# Exploring mutations in a minibinder against SpoVG

The target is the putative septation protein SpoVG from the Terrabacteria group.

Target sequence: MEVTDVRIKRVENEGRMKAIVSVTFDDEFVVHDIRIIEGDKGLFIAMPSRKTSSGHFRDVAHPINSAARAKIEEAVLKQYNGEDSK

Starting binder sequence: SNAFDKAAKAVDRILNAPGDGEVDPGATYSVLIVSKDGRFAELETRNRKKAERAARYASKNYNLAMVDVLKS

Backbone model:
């Protein structure tokens, strides 16, 4: 599973939520509403959760291991940082 | 049972509590909750005071990466 497209909409404010991101995998599957967040140790991605009918919150989509998370995060942040220099 | 799930449930309860203050016509507010392990939720209300109170409560009582109130 490879990241094949990253679309970034920057948020123009002073807040720590910096961008809204869509990631396409293998040119076949897209996850919307990923966020770039500025935390205390720098930028990271956050995955969406949604309220269920039972009132609990469940992730809409998420990486199930650290290697998958790192792959997605690296691709997103590389593009985010690269857009400032291009 | 973790901090993110508890915080989101507490925010939801505050936003849905009866009564309390003015509804801002034409505006919507979201409480954005971000966990340290990279999960987020947005919970909407039309009541600015409830949004601010919920965000302050979540930030004070749970170990989160951030909490913010967004106007849409």

All structures and binding outcomes here are computational predictions, and none has been measured.

## Design 1

What does R39H, in the binder's second strand, do to the starting design?

Result: Predicted binding is weaker, so the starting design remains the parent, meaning the best design so far. Binder R39 lies against target D59 and forms a salt bridge with it. Histidine is shorter and mostly uncharged, so it probably cannot keep that pairing, although the mutant has no reliable bound structure.

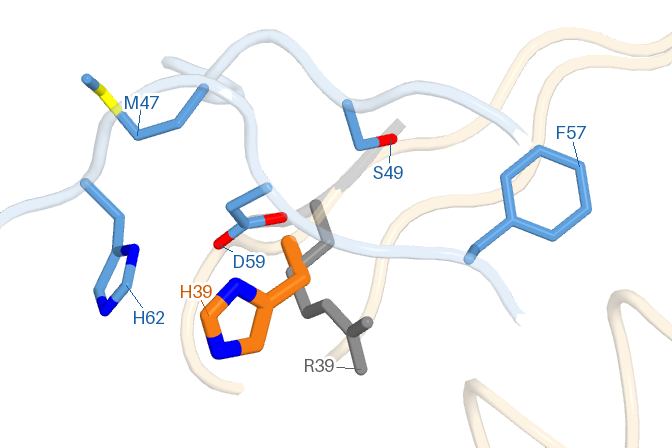
R39H near target M47, S49, F57, D59 and H62, with the old side chain in gray, the new one in orange and target residues in blue. These views use one predicted model apiece and draw its polar contacts as dashes; some don't hold up in repeat predictions, and the text doesn't count them.

## Design 2

How does F4N, in the binder's first helix, compare with the parent?

Result: It comes out behind in the prediction and is dropped. Binder F4 rests against target S49, and the small, polar asparagine may offer too little surface to replace the ring. The mutant's placement on the target is uncertain.

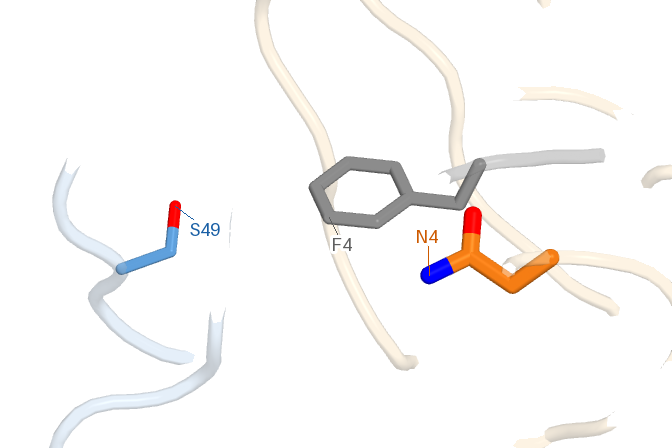
F4N beside target S49.

## Design 3

What happens with A8V+F40Y, in the binder's first helix and second strand?

Result: Predicted affinity falls, and the parent stays. Binder A8 touches target F57. Binder F40 sits among target D33, R35, A46, M47 and P48, while its backbone hydrogen-bonds to those of M47 and S49. Either larger side chain might crowd its site, but no dependable pose emerges and their effects cannot be separated.

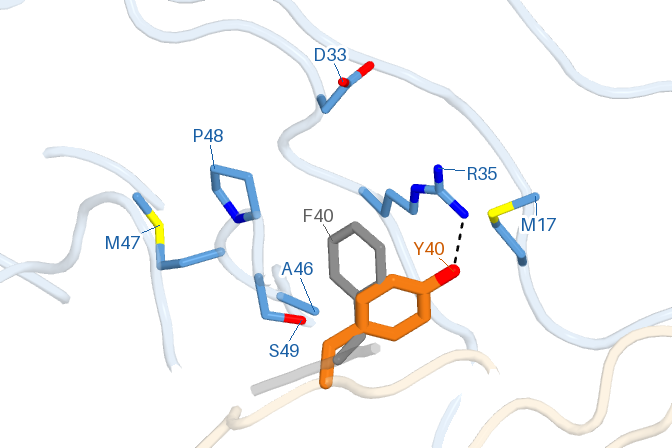
F40Y among target D33, R35, A46, M47, P48 and S49.

## Design 4

How does the binder respond to D12L+L32V, in its first helix and first strand?

Result: The pair is predicted to be deleterious and is not kept. In the parent, D12 forms a salt bridge with target K51, and L32 leans on target M17. Leucine cannot supply the charge, and valine has a shorter reach. Either could matter, and how this mutant would sit is unresolved.

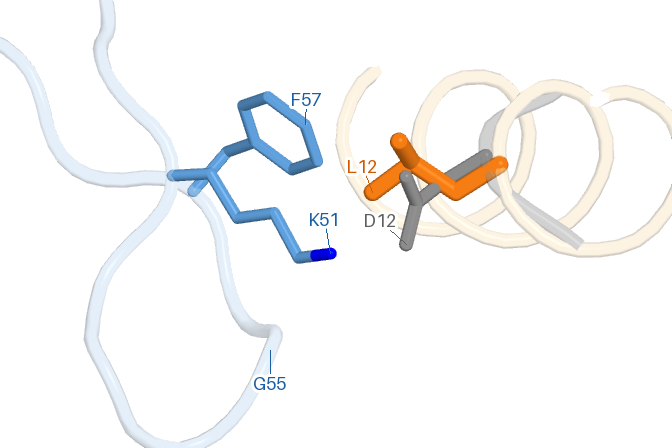
D12L, overlaid on the parent's pose, near target K51, G55 and F57.

## Design 5

What is the effect of F4Y, which adds a hydroxyl to a ring in the binder's first helix?

Result: Predicted binding weakens, so F4 stays. The mutant cannot be placed reliably enough to tell whether contact with target S49 survives. Since asparagine also falls behind, the position may prefer a fully nonpolar side chain.

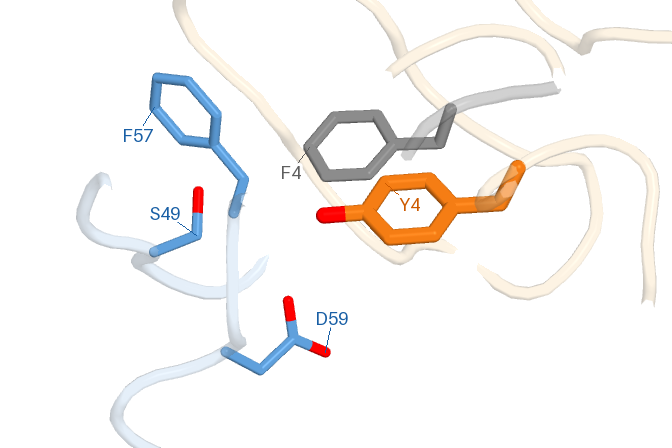
F4Y near target S49, F57 and D59.

## Design 6

Does M66L, in the binder's third strand, change the prediction?

Result: Predicted affinity drops, and the mutation is set aside. Binder M66 lies against target R16 and I37, whereas the mutant has no well-defined pose. Leucine is also hydrophobic, but its branched shape may fit less well than the long, flexible methionine.

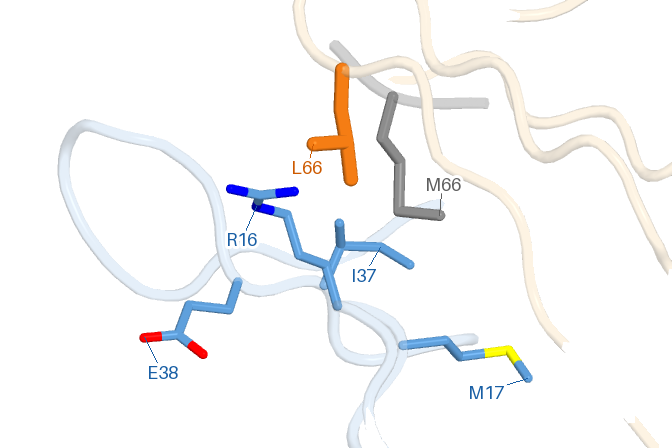
M66L near target R16, M17, I37 and E38.

## Design 7

What follows from D5Q+R53K, in the binder's first and second helices?

Result: Predicted binding is much stronger, and this design becomes the parent. Binder D5 only grazes target F57, while Q5 packs against it and hydrogen-bonds to its backbone. Neither R53 nor K53 makes a lasting target contact. The contacts point to Q5, which is longer and uncharged, as the likelier cause, but neither mutation is tested alone.

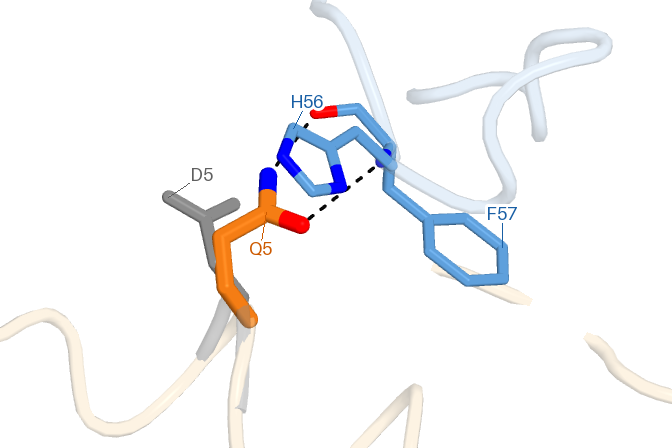
D5Q beside target H56 and F57.

## Design 8

How does F40L, in the binder's second strand, fare?

Result: Predicted affinity falls sharply, and F40 is retained. The parent's ring fills a site lined by target D33, R35, A46, M47 and P48. Leucine lacks that broad, flat surface, and poorer packing might also unsettle the backbone pairing here. No convincing bound arrangement is found for it.

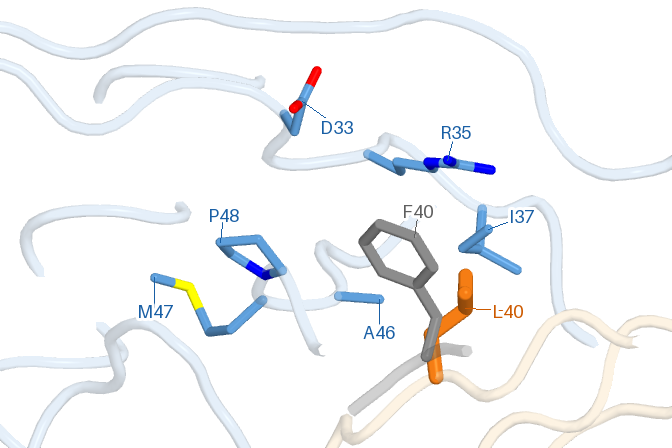
F40L among target D33, R35, I37, A46, M47 and P48.

## Design 9

What does M66Q do in the binder's third strand?

Result: It is predicted to be strongly deleterious and is discarded. Glutamine has roughly methionine's length but would bring a polar amide to the contact with target R16 and I37. The mutant's pose is uncertain, but together with M66L this suggests that both shape and nonpolar character matter.

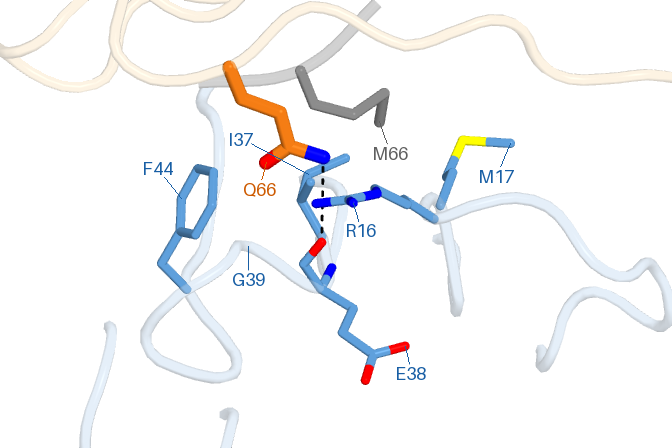
M66Q near target R16, M17, I37 and F44.

## Design 10

Where does D37E, in a binder loop, stand against the parent?

Result: It comes out ahead in the prediction and is carried forward. Both aspartate and glutamate only brush target R69. A longer acidic side chain might feel that positive charge more favorably, but the contacts do not explain the gain.

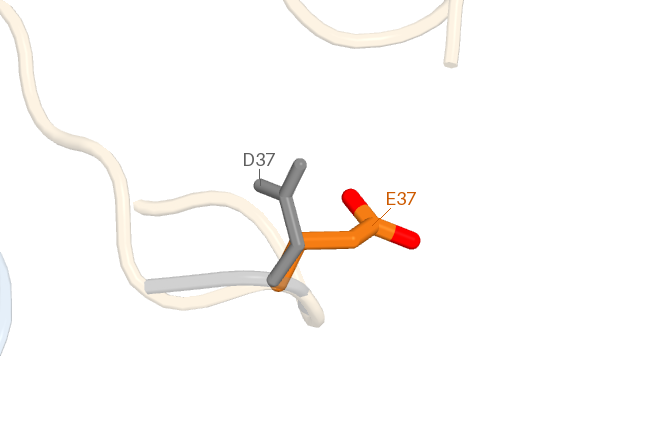
D37E, with no target residue close enough to be drawn.

## Design 11

What happens when the binder's second strand takes A41V?

Result: Predicted affinity rises, making this the new parent. Binder A41 touches target F57, and V41 keeps that contact while also reaching target S49. The extra methyl groups plausibly fill spare room, and valine's preference for strands may help too.

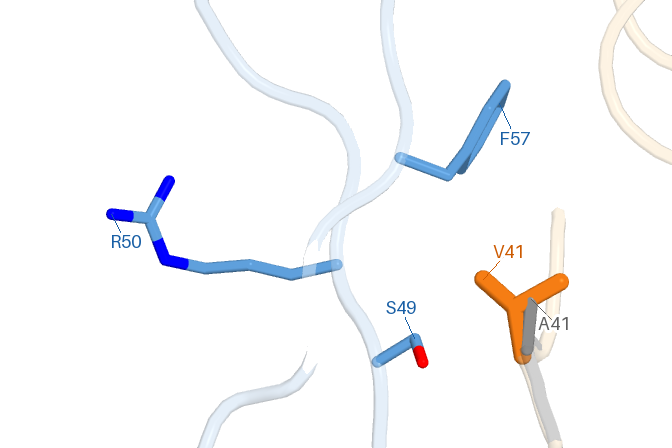
A41V beside target S49, R50 and F57.

## Design 12

How does A65Y, in the binder's third strand, affect the design?

Result: Predicted binding is weaker, so A65 remains. Alanine sits against target F44. Tyrosine keeps that contact, reaches target G39 and hydrogen-bonds to the backbone of target D40. These additions do not account for the loss, though fitting the large ring may cost more than they return.

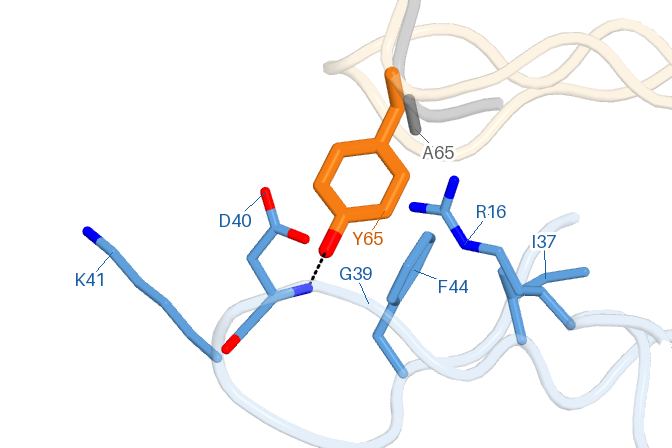
A65Y near target G39, D40, K41 and F44.

## Design 13

What comes of Q5N, which shortens an amide side chain in the binder's first helix?

Result: The mutation is predicted to be about neutral, and the parent keeps Q5. N5 hardly reaches target F57 and loses the hydrogen bond to its backbone, so that bond appears dispensable. If position 5 drives the gain in Design 7, removing aspartate's charge may matter more than adding glutamine's contacts.

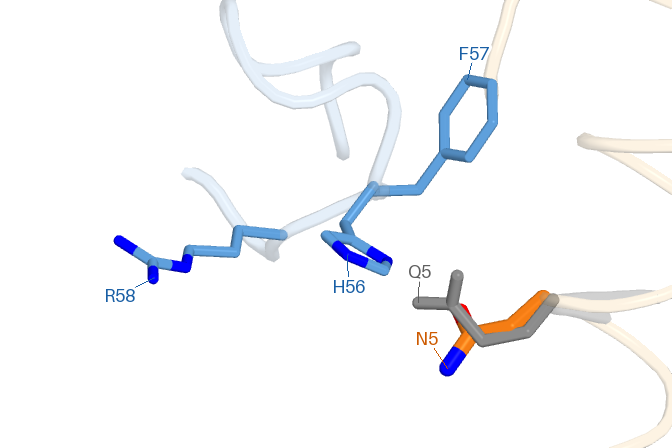
Q5N near target H56, F57 and R58.

## Design 14

What is the outcome of D12E+R39E, in the binder's first helix and second strand?

Result: The design comes out far behind in the prediction and is dropped. E12 preserves the salt bridge to target K51, but E39 puts a negative charge beside target D59, formerly arginine's partner. Elsewhere, binder K9 loses its packing against target F57 and binder V41 parts from target S49, while binder V67 gains a backbone hydrogen bond to target R16. Repulsion at position 39 is the likeliest cause, although D12E may contribute.

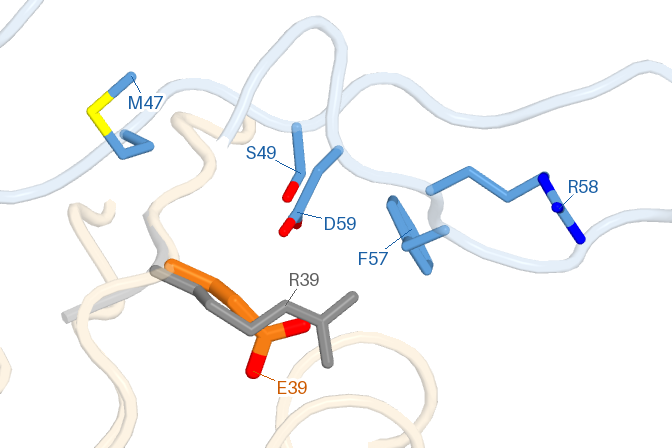
R39E near target M47, S49, F57, R58 and D59.

## Design 15

How does R39L, a nonpolar replacement in the binder's second strand, perform?

Result: Predicted affinity falls, and the parent is unchanged. Leucine still touches target D59 but cannot form a salt bridge, and binder A65 loses contact with target F44. Alongside the histidine and glutamate variants, this suggests that positive charge is what suits position 39.

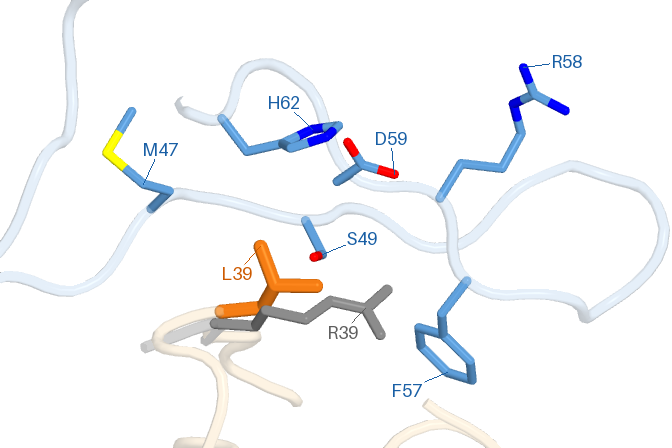
R39L near target M47, F57, D59 and H62.

## Design 16

What does V34F+V41D do in the binder's first and second strands?

Result: Predicted binding is much weaker, and neither mutation is kept. In the parent, V34 nestles against target I37 and F44, and V41 against target S49 and F57. Phenylalanine may overfill the first site, while aspartate may bury a charge in the second. The mutant has no trustworthy pose, and either change could be responsible.

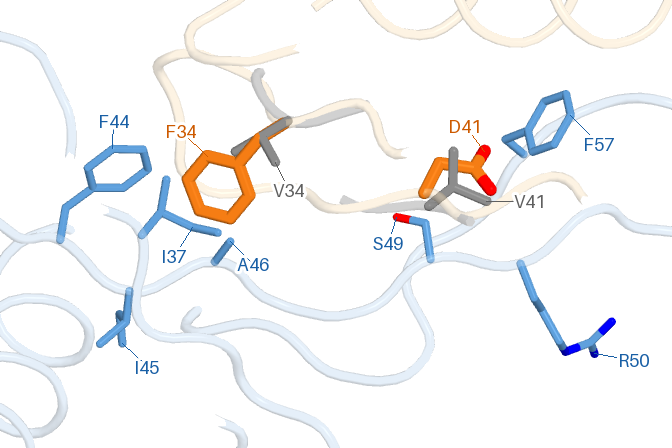
V34F+V41D, overlaid on the parent's pose, near target I37, F44, S49 and F57.

## The final design

The best design overall is Design 11, which carries D5Q+D37E+A41V+R53K. Its predicted binding is far stronger than that of the start, and its interface is modelled with confidence.

Final binder sequence: SNAFQKAAKAVDRILNAPGDGEVDPGATYSVLIVSKEGRFVELETRNRKKAEKAARYASKNYNLAMVDVLKS

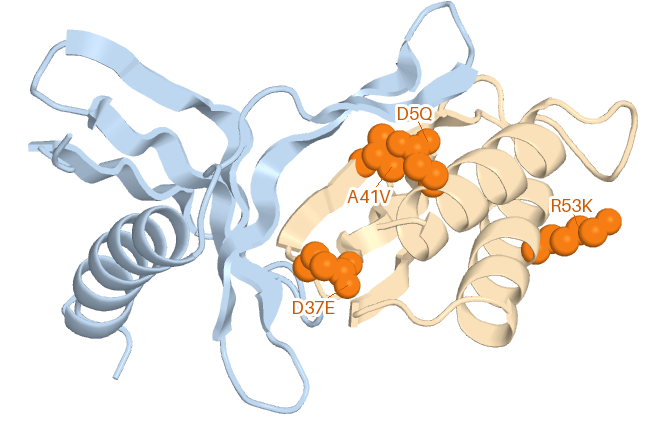
The whole final complex, with the target in pale blue, the binder in pale orange and side chains that differ from the start as orange spheres.

## What this target wants from a binder

The predictions favor an interface built around the binder's second strand, where G38 and F40 pair with the target backbone around M47 and S49. They favor a positive arginine at 39 facing target D59, phenylalanine at 40, and a compact hydrophobic valine at 41 against target S49 and F57. Binder E42 pairs with target R35 and binder L43 touches target F57, though neither is varied.

In the first helix, the predictions prefer phenylalanine at 4 and accept either uncharged amide at 5. Binder A8 and K9 also meet target F57, K9 hydrogen-bonds to target H56, and acidic D12 pairs with target K51. On the other strands, nonpolar L32, V34, A65 and M66 cover target R16, M17, I37 and F44, with single mutations supporting a small residue at 65 and methionine at 66. Glutamate is favored at 37 for unclear reasons.

The predictions argue against removing or reversing the charge at 39, replacing the ring at 40 with leucine, adding polarity at 4 or 66, branching at 66, and placing tyrosine at 65. Extra bulk at 8 or 34, tyrosine at 40, leucine at 12, valine at 32 and a negative charge at 41 are also suspect, although that evidence comes only from paired mutations.